A binder for this site on a PAS domain-containing protein from an Actinomycetes bacterium has to recognize the largely nonpolar face of a β-sheet and the loops at its edges. Such a surface offers few polar groups to fix a partner's orientation, so the chemical problem is how to make an oily contact specific. The binder here is a nanobody. All the structures and binding outcomes that follow come from computational prediction, and none has been measured.

Target sequence: MSNLATPAFLVGLDGTLVFYNEAAAELLGVGFEEAGPMAAEEWAGRFDPVGIEGEDVPLDELPLGIALIEGRPAHRALRIRAATGEVQTIEATAFPIVGHEGRSGAIAIFWSVAS

Starting nanobody: QVQLQESGGGLVMTGGSLRLSCAVSGRTDDINVVAWFRQAPGKEREFVSGMVYEGPLSYSADSVKDRFTISRDKTKNTVYLQMNSLKPEDTAVYYCAAIAVLRNPYTGELRLQFYWGQGTQVTVSS

Residues are numbered sequentially along each chain, without an antibody numbering scheme. In the starting model, the nanobody's CDR3 loop lies across target Thr6, Ala8, Leu10, Phe19, Ile107 and Ile109. CDR1 meets target Phe95 and Ile107, while CDR2 reaches target Pro73, His75, Phe95 and Pro96. Framework residues Phe37 and Phe47 also rest on the sheet. Each variant is made from the best design so far, the incumbent, and compared with it. All substitutions are in the nanobody.

## Variant 1: position 57

Leu57→Thr leaves predicted binding about the same. This CDR2 residue rests against target Pro73, and the smaller, more polar threonine keeps that contact. The extra hydrocarbon of leucine therefore seems to contribute little. The starting design remains the incumbent.

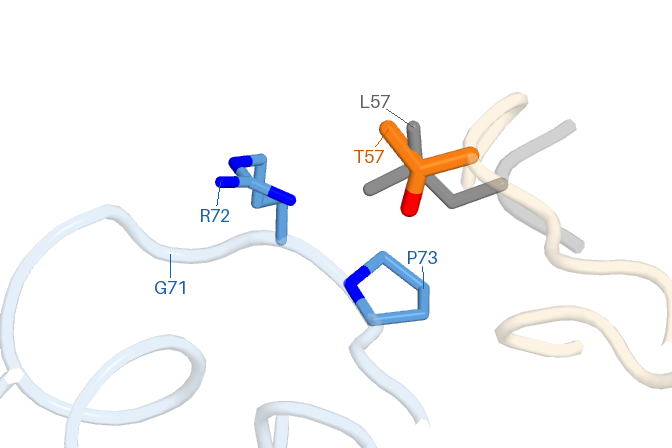
Leu57→Thr is shown near target Gly71, Arg72 and Pro73, with the old side chain in gray, the new one in orange and the target residues in blue. Throughout, dashed lines are the polar contacts of just the one model drawn; some don't hold up in repeat predictions, and the text doesn't count them.

## Variant 2: positions 57 and 103

Leu57→Thr/Arg103→Glu is predicted to bind more tightly. Thr57 again meets target Pro73, while position 103, in CDR3, makes no lasting contact with the target as either arginine or glutamate. Because the threonine alone is neutral, the gain probably depends on the charge reversal, by itself or in combination, but the contacts do not explain it. Both substitutions are carried forward.

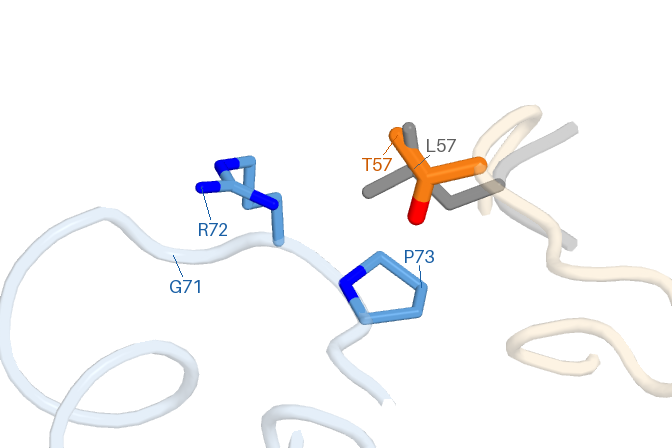
Leu57→Thr appears beside target Gly71, Arg72 and Pro73.

## Variant 3: positions 57 and 111

Thr57→Leu/Arg111→Lys performs on a par with the incumbent in silico. The restored leucine touches target Pro73, and in CDR3 lysine lies against target Phe19 as arginine does. Binder Val52 also gains a contact with target Val98. Lysine and arginine both carry a positive charge on a long, flexible stem, which may let either lie along an aromatic ring. Neither substitution is kept.

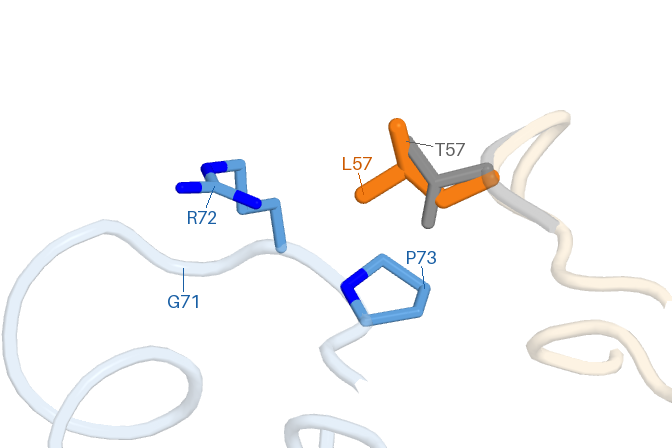
Thr57→Leu is drawn with target Gly71, Arg72 and Pro73.

## Variant 4: position 111

Arg111→Ile is expected to give a weaker binder. The contact with target Phe19 disappears, and isoleucine finds no stable partner in its place. Although more hydrophobic, the short, branched side chain probably lacks the reach to meet the ring. Arg111 stays.

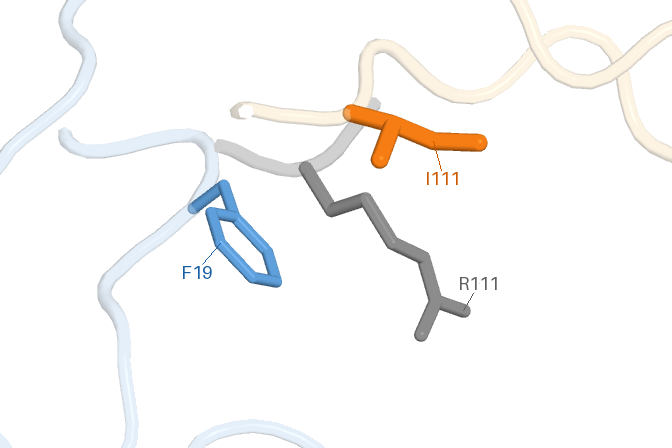
Arg111→Ile is shown with target Phe19.

## Variant 5: position 111

Arg111→Pro is computed to be strongly unfavorable. Proline itself touches target Leu10 and Phe19, but its neighbors in CDR3 are disturbed. Binder Leu110 trades target Leu10 for Phe19, binder Leu112 loses target Ala8, and binder Phe114 loses target Thr6. Proline restricts backbone rotation and removes an amide hydrogen, so it plausibly reshapes the segment that presents these side chains. The incumbent stands.

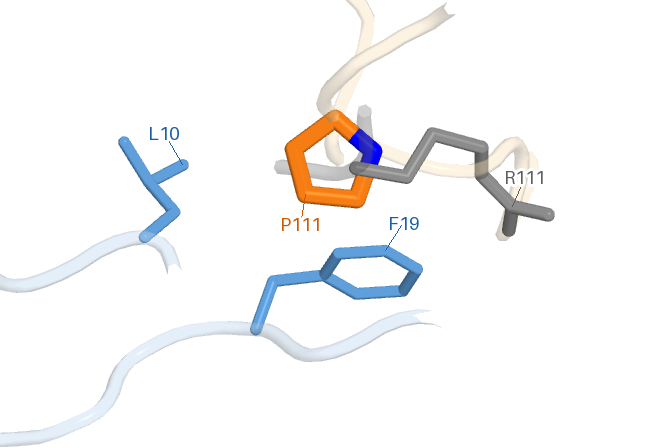
Arg111→Pro appears with target Leu10 and Phe19.

## Variant 6: positions 99 and 112

With Ile99→Val/Leu112→Phe, predicted binding is essentially unchanged. Binder Ile99 only grazes target Ile107 and Ile109, and valine grazes just the former. Binder Leu112 sits among target Ala8, Leu10, Phe19 and Ile107, and phenylalanine keeps these partners while extending to target Tyr20 and Asn21. Elsewhere in CDR3, Val101 gains target Ile97 and Leu110 loses target Leu10.

The patch appears to have room for a larger nonpolar group, but the wider contact brings no net benefit in this pairing. Neither substitution is adopted.

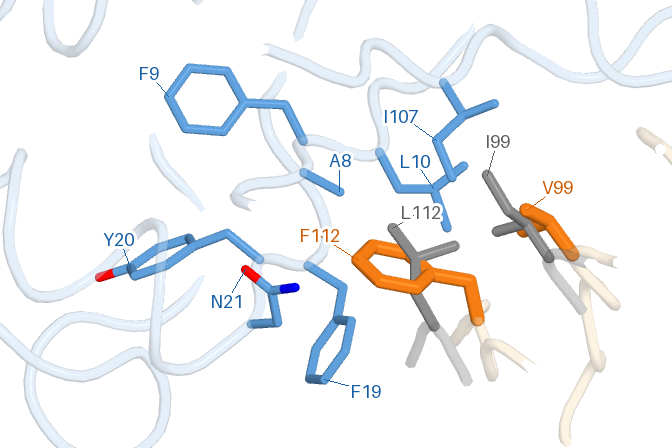
Leu112→Phe and Ile99→Val are shown among target Ala8, Leu10, Phe19, Tyr20, Asn21 and Ile107.

## Variant 7: positions 52 and 112

Val52→Ile/Leu112→His underperforms severely in silico. In the incumbent, Val52 of CDR2 lies against target Phe95 and Pro96, and Leu112 occupies the nonpolar patch around target Leu10. The variant cannot be placed reliably on the target, so its contacts are unknown. Burying a polar imidazole without hydrogen-bond partners is a plausible cost, especially as the larger phenylalanine is accommodated in variant 6. Crowding by Ile52 cannot be excluded, however. Both substitutions are dropped.

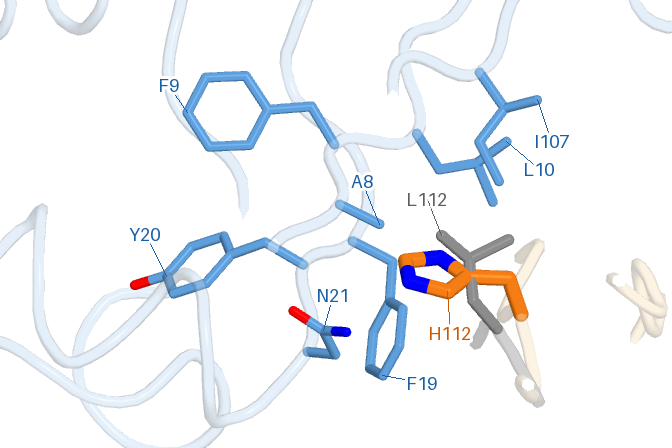
Leu112→His is drawn with target residues including Ala8, Leu10, Phe19 and Ile107.

## Variant 8: position 32

Asn32→Gln is expected to make a stronger binder. Asparagine at this CDR1 position touches target Ile107, whereas glutamine lies against target Ile97 and forms a hydrogen bond to the backbone of target Val98. The added methylene probably brings the amide within reach of the main chain. Even where a target's side chains are nonpolar, its backbone can offer a directional interaction. Gln32 joins the incumbent.

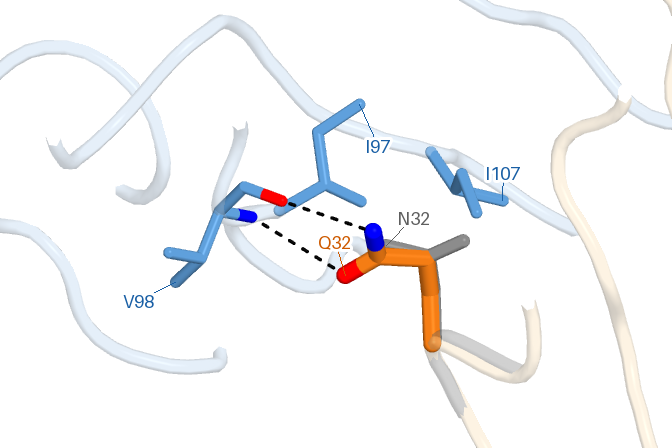
Asn32→Gln is shown with target Ile97, Val98 and Ile107.

## Variant 9: positions 111 and 114

Arg111→Lys/Phe114→Trp is predicted to bind much more weakly. Lysine preserves the contact with target Phe19. Binder Phe114 lies against target Ala5, Thr6 and Ala8, while tryptophan meets target Thr6, Ala8 and Ile109, and binder Val101 loses target Ile107. Since Lys111 is tolerated in variant 3, suspicion falls on the bulky indole, which may shift CDR3 on the sheet, although it is not tested alone. The incumbent is retained.

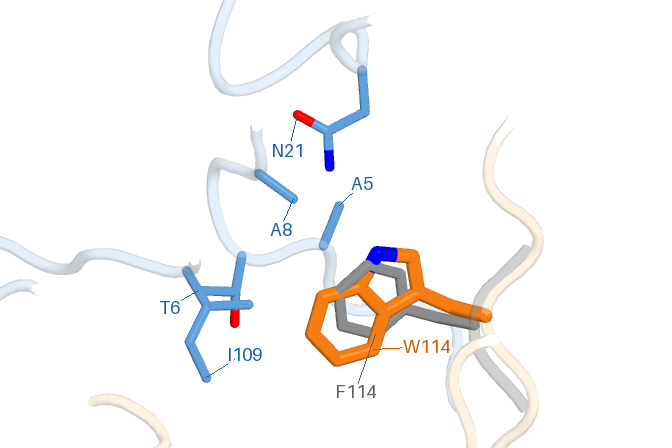
Phe114→Trp appears with target Ala5, Thr6, Ala8, Asn21 and Ile109.

## Variant 10: position 101

Val101→Arg is computed to be highly unfavorable. This CDR3 valine contacts target Leu10 and Ile107. Arginine keeps target Leu10, exchanges Ile107 for Ile97 and forms a hydrogen bond to target Ser104, while binder Gln32 picks up target Ile107. A likely explanation is that the new hydrogen bond cannot repay the cost of drawing a large, charged group out of water into nonpolar surroundings. Val101 stays.

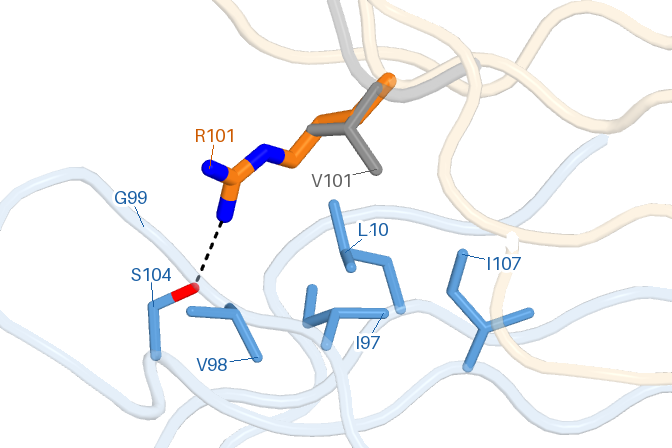
Val101→Arg is shown with target residues including Leu10, Ile97, Ser104 and Ile107.

## Variant 11: position 59

Tyr59→Leu outperforms the incumbent in silico. The CDR2 tyrosine touches target His75 and Thr93 and forms a hydrogen bond to the histidine. Leucine gives up that bond and the threonine contact, settling along target Pro73, Ala74 and His75. A closer fit to this stretch may be worth more than a hydrogen bond that water could also supply. Leu59 is carried forward.

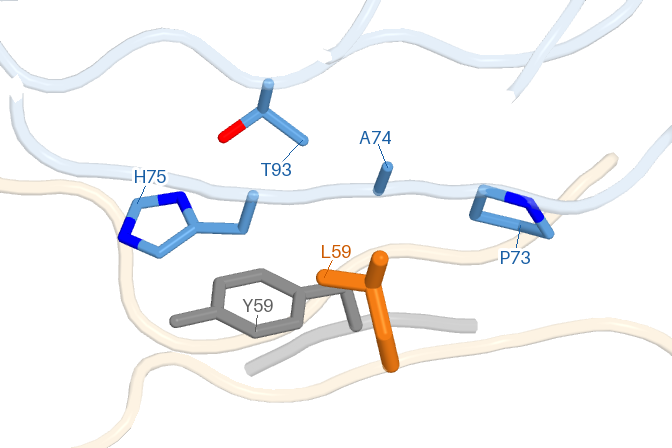
Tyr59→Leu is drawn beside target Pro73, Ala74, His75 and Thr93.

## Variant 12: positions 110 and 114

Leu110→Asp/Phe114→Ile is expected to be a far weaker binder. Binder Leu110 rests on target Leu10, but aspartate only brushes target Leu10, Val18 and Phe19. Likewise, binder Phe114 covers target Thr6, Ala8 and Ile109, whereas isoleucine makes only glancing contact with target Thr6, Ala8 and Asn21. Binder Leu112 gains target Phe9, apparently without making up the difference. Nonpolar packing loosens at both substituted positions, so the loss cannot be assigned to either. Neither is kept.

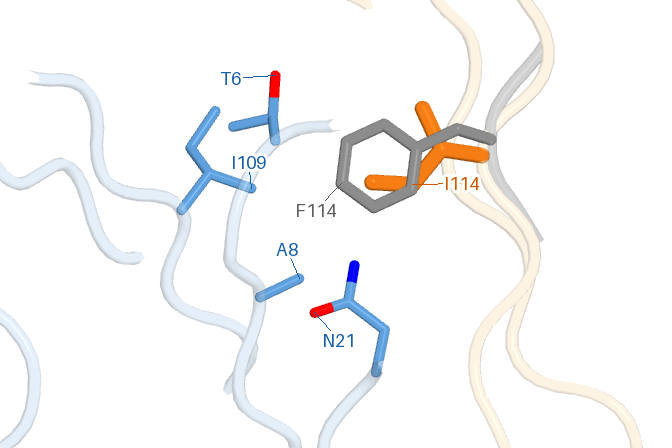
Phe114→Ile appears with target Thr6, Ala8, Asn21 and Ile109.

## Variant 13: positions 32 and 114

Gln32→Tyr/Phe114→Tyr underperforms by a wide margin in silico. In the incumbent, Gln32 touches target Ile97 and Ile107 and bonds to the backbone of target Val98. Tyrosine there retains only the Ile97 contact. Binder Tyr114 stays against target Thr6 and Ala8 and adds a hydrogen bond to the Thr6 backbone, but loses target Ile109. The new bond seems unable to offset the lost bond and packing, and either substitution or both could be responsible. The incumbent stands.

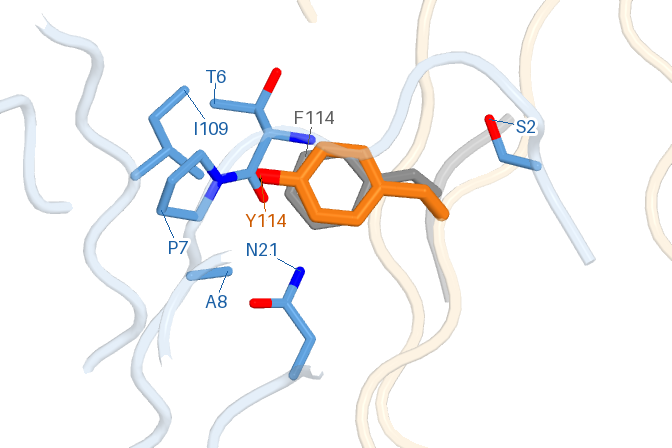
Phe114→Tyr is shown with target residues including Thr6, Ala8 and Ile109.

## Variant 14: position 59

Leu59→Met is computed to be roughly neutral. Methionine meets target Pro73, Ala74 and His75 just as leucine does, which suggests that this stretch accepts medium-sized nonpolar side chains whether branched or not. Leu59 remains.

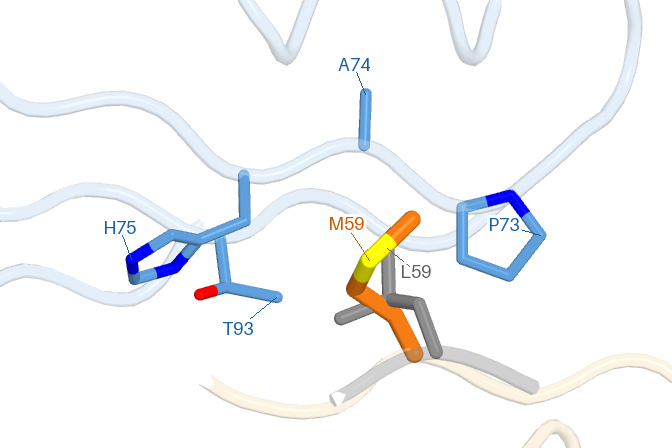
Leu59→Met is drawn with target Pro73, Ala74, His75 and Thr93.

## Variant 15: position 57

Thr57→Trp is predicted to bind about as tightly as the incumbent. Despite its size, tryptophan finds only the same partner, target Pro73. The similar behavior of leucine, threonine and tryptophan suggests a rim position where extra bulk points into solvent. Thr57 is retained.

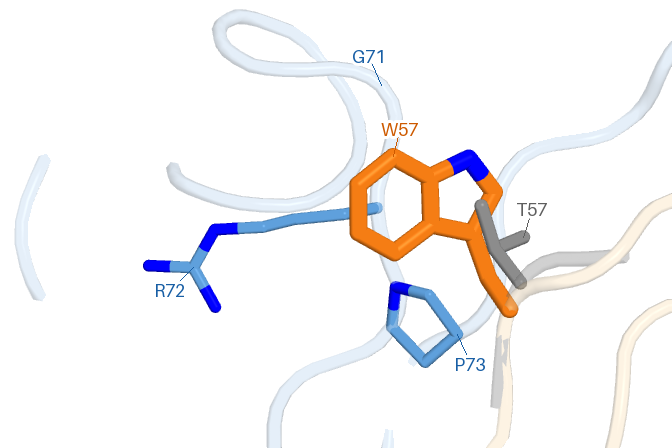
Thr57→Trp appears near target Gly71, Arg72 and Pro73.

## Variant 16: position 52

Val52→Pro matches the incumbent in silico. Valine here contacts target Pro96, and proline adds target Pro73 and Phe95, while the binder's framework Phe37 loses target Ile109. These changes may cancel. The contrast with position 111 suggests that the cost of proline depends on the local backbone shape. Val52 stays.

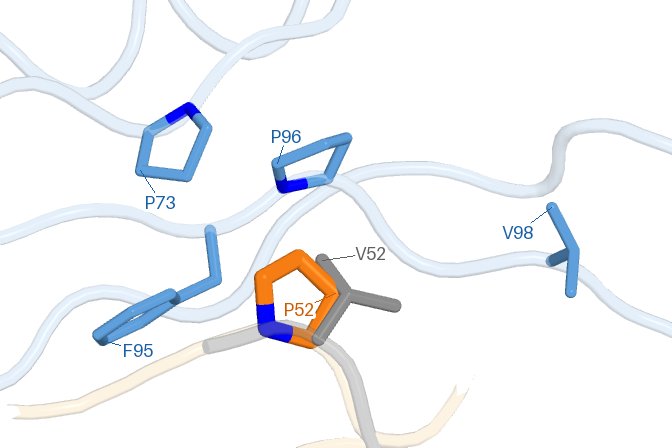
Val52→Pro is shown with target Pro73, Phe95, Pro96 and Val98.

## Variant 17: position 51

Met51→Ile makes no appreciable difference to predicted binding. Both side chains at this CDR2 position merely skim target Phe95, so there is probably little interaction to gain or lose in the exchange. Met51 is kept.

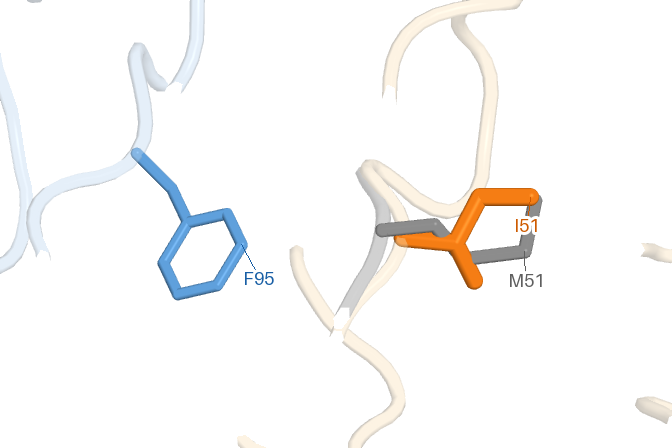
Met51→Ile is drawn beside target Phe95.

## The resulting design

The best design overall carries Asn32→Gln/Leu57→Thr/Tyr59→Leu/Arg103→Glu. It is predicted to bind much more tightly than the starting nanobody, with moderate confidence in the modelled interface.

Final nanobody: QVQLQESGGGLVMTGGSLRLSCAVSGRTDDIQVVAWFRQAPGKEREFVSGMVYEGPTSLSADSVKDRFTISRDKTKNTVYLQMNSLKPEDTAVYYCAAIAVLENPYTGELRLQFYWGQGTQVTVSS

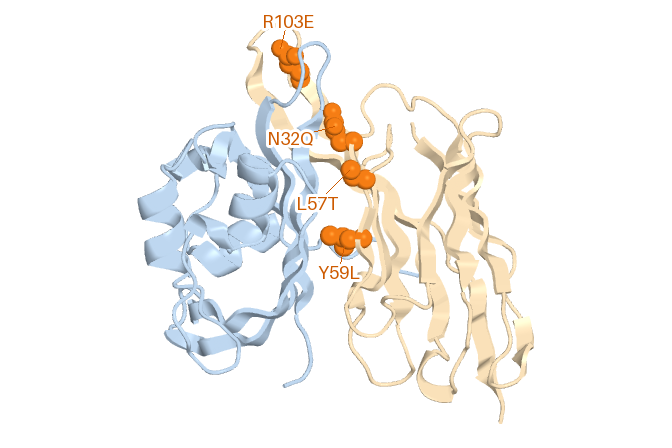
The whole final complex is shown with the target in pale blue, the binder in pale orange and the side chains that differ from the start as orange spheres.

## What the target asks of a binder

The predictions favor a CDR3 that covers the sheet with well-fitted nonpolar side chains. Binder Val101, Leu110 and Leu112 gather around target Leu10, and binder Phe114 covers target Thr6, Ala8 and Ile109. Position 111 appears to need a long side chain, arginine or lysine, that reaches target Phe19 without distorting the loop. Binder Val33, Phe37 and Phe47 extend the nonpolar contact, though no variant tests them.

In the other loops, the predictions favor glutamine at binder position 32, bonded to the backbone of target Val98, and leucine or methionine at 59, along target Pro73 to His75. Glutamate at binder position 103 is favored for reasons the contacts do not reveal. Position 57 is permissive, and Ile51 and Pro52 are tolerated in the binder without gain.

The clearest choices to avoid in the binder are arginine at 101 and isoleucine or proline at 111. Aspartate at 110, histidine at 112, tyrosine at 32 and tryptophan, isoleucine or tyrosine at 114 are also suspect, although each appears only alongside another substitution. On this surface, a new hydrogen bond seems to improve predicted binding only when the nonpolar side chains around it keep their fit.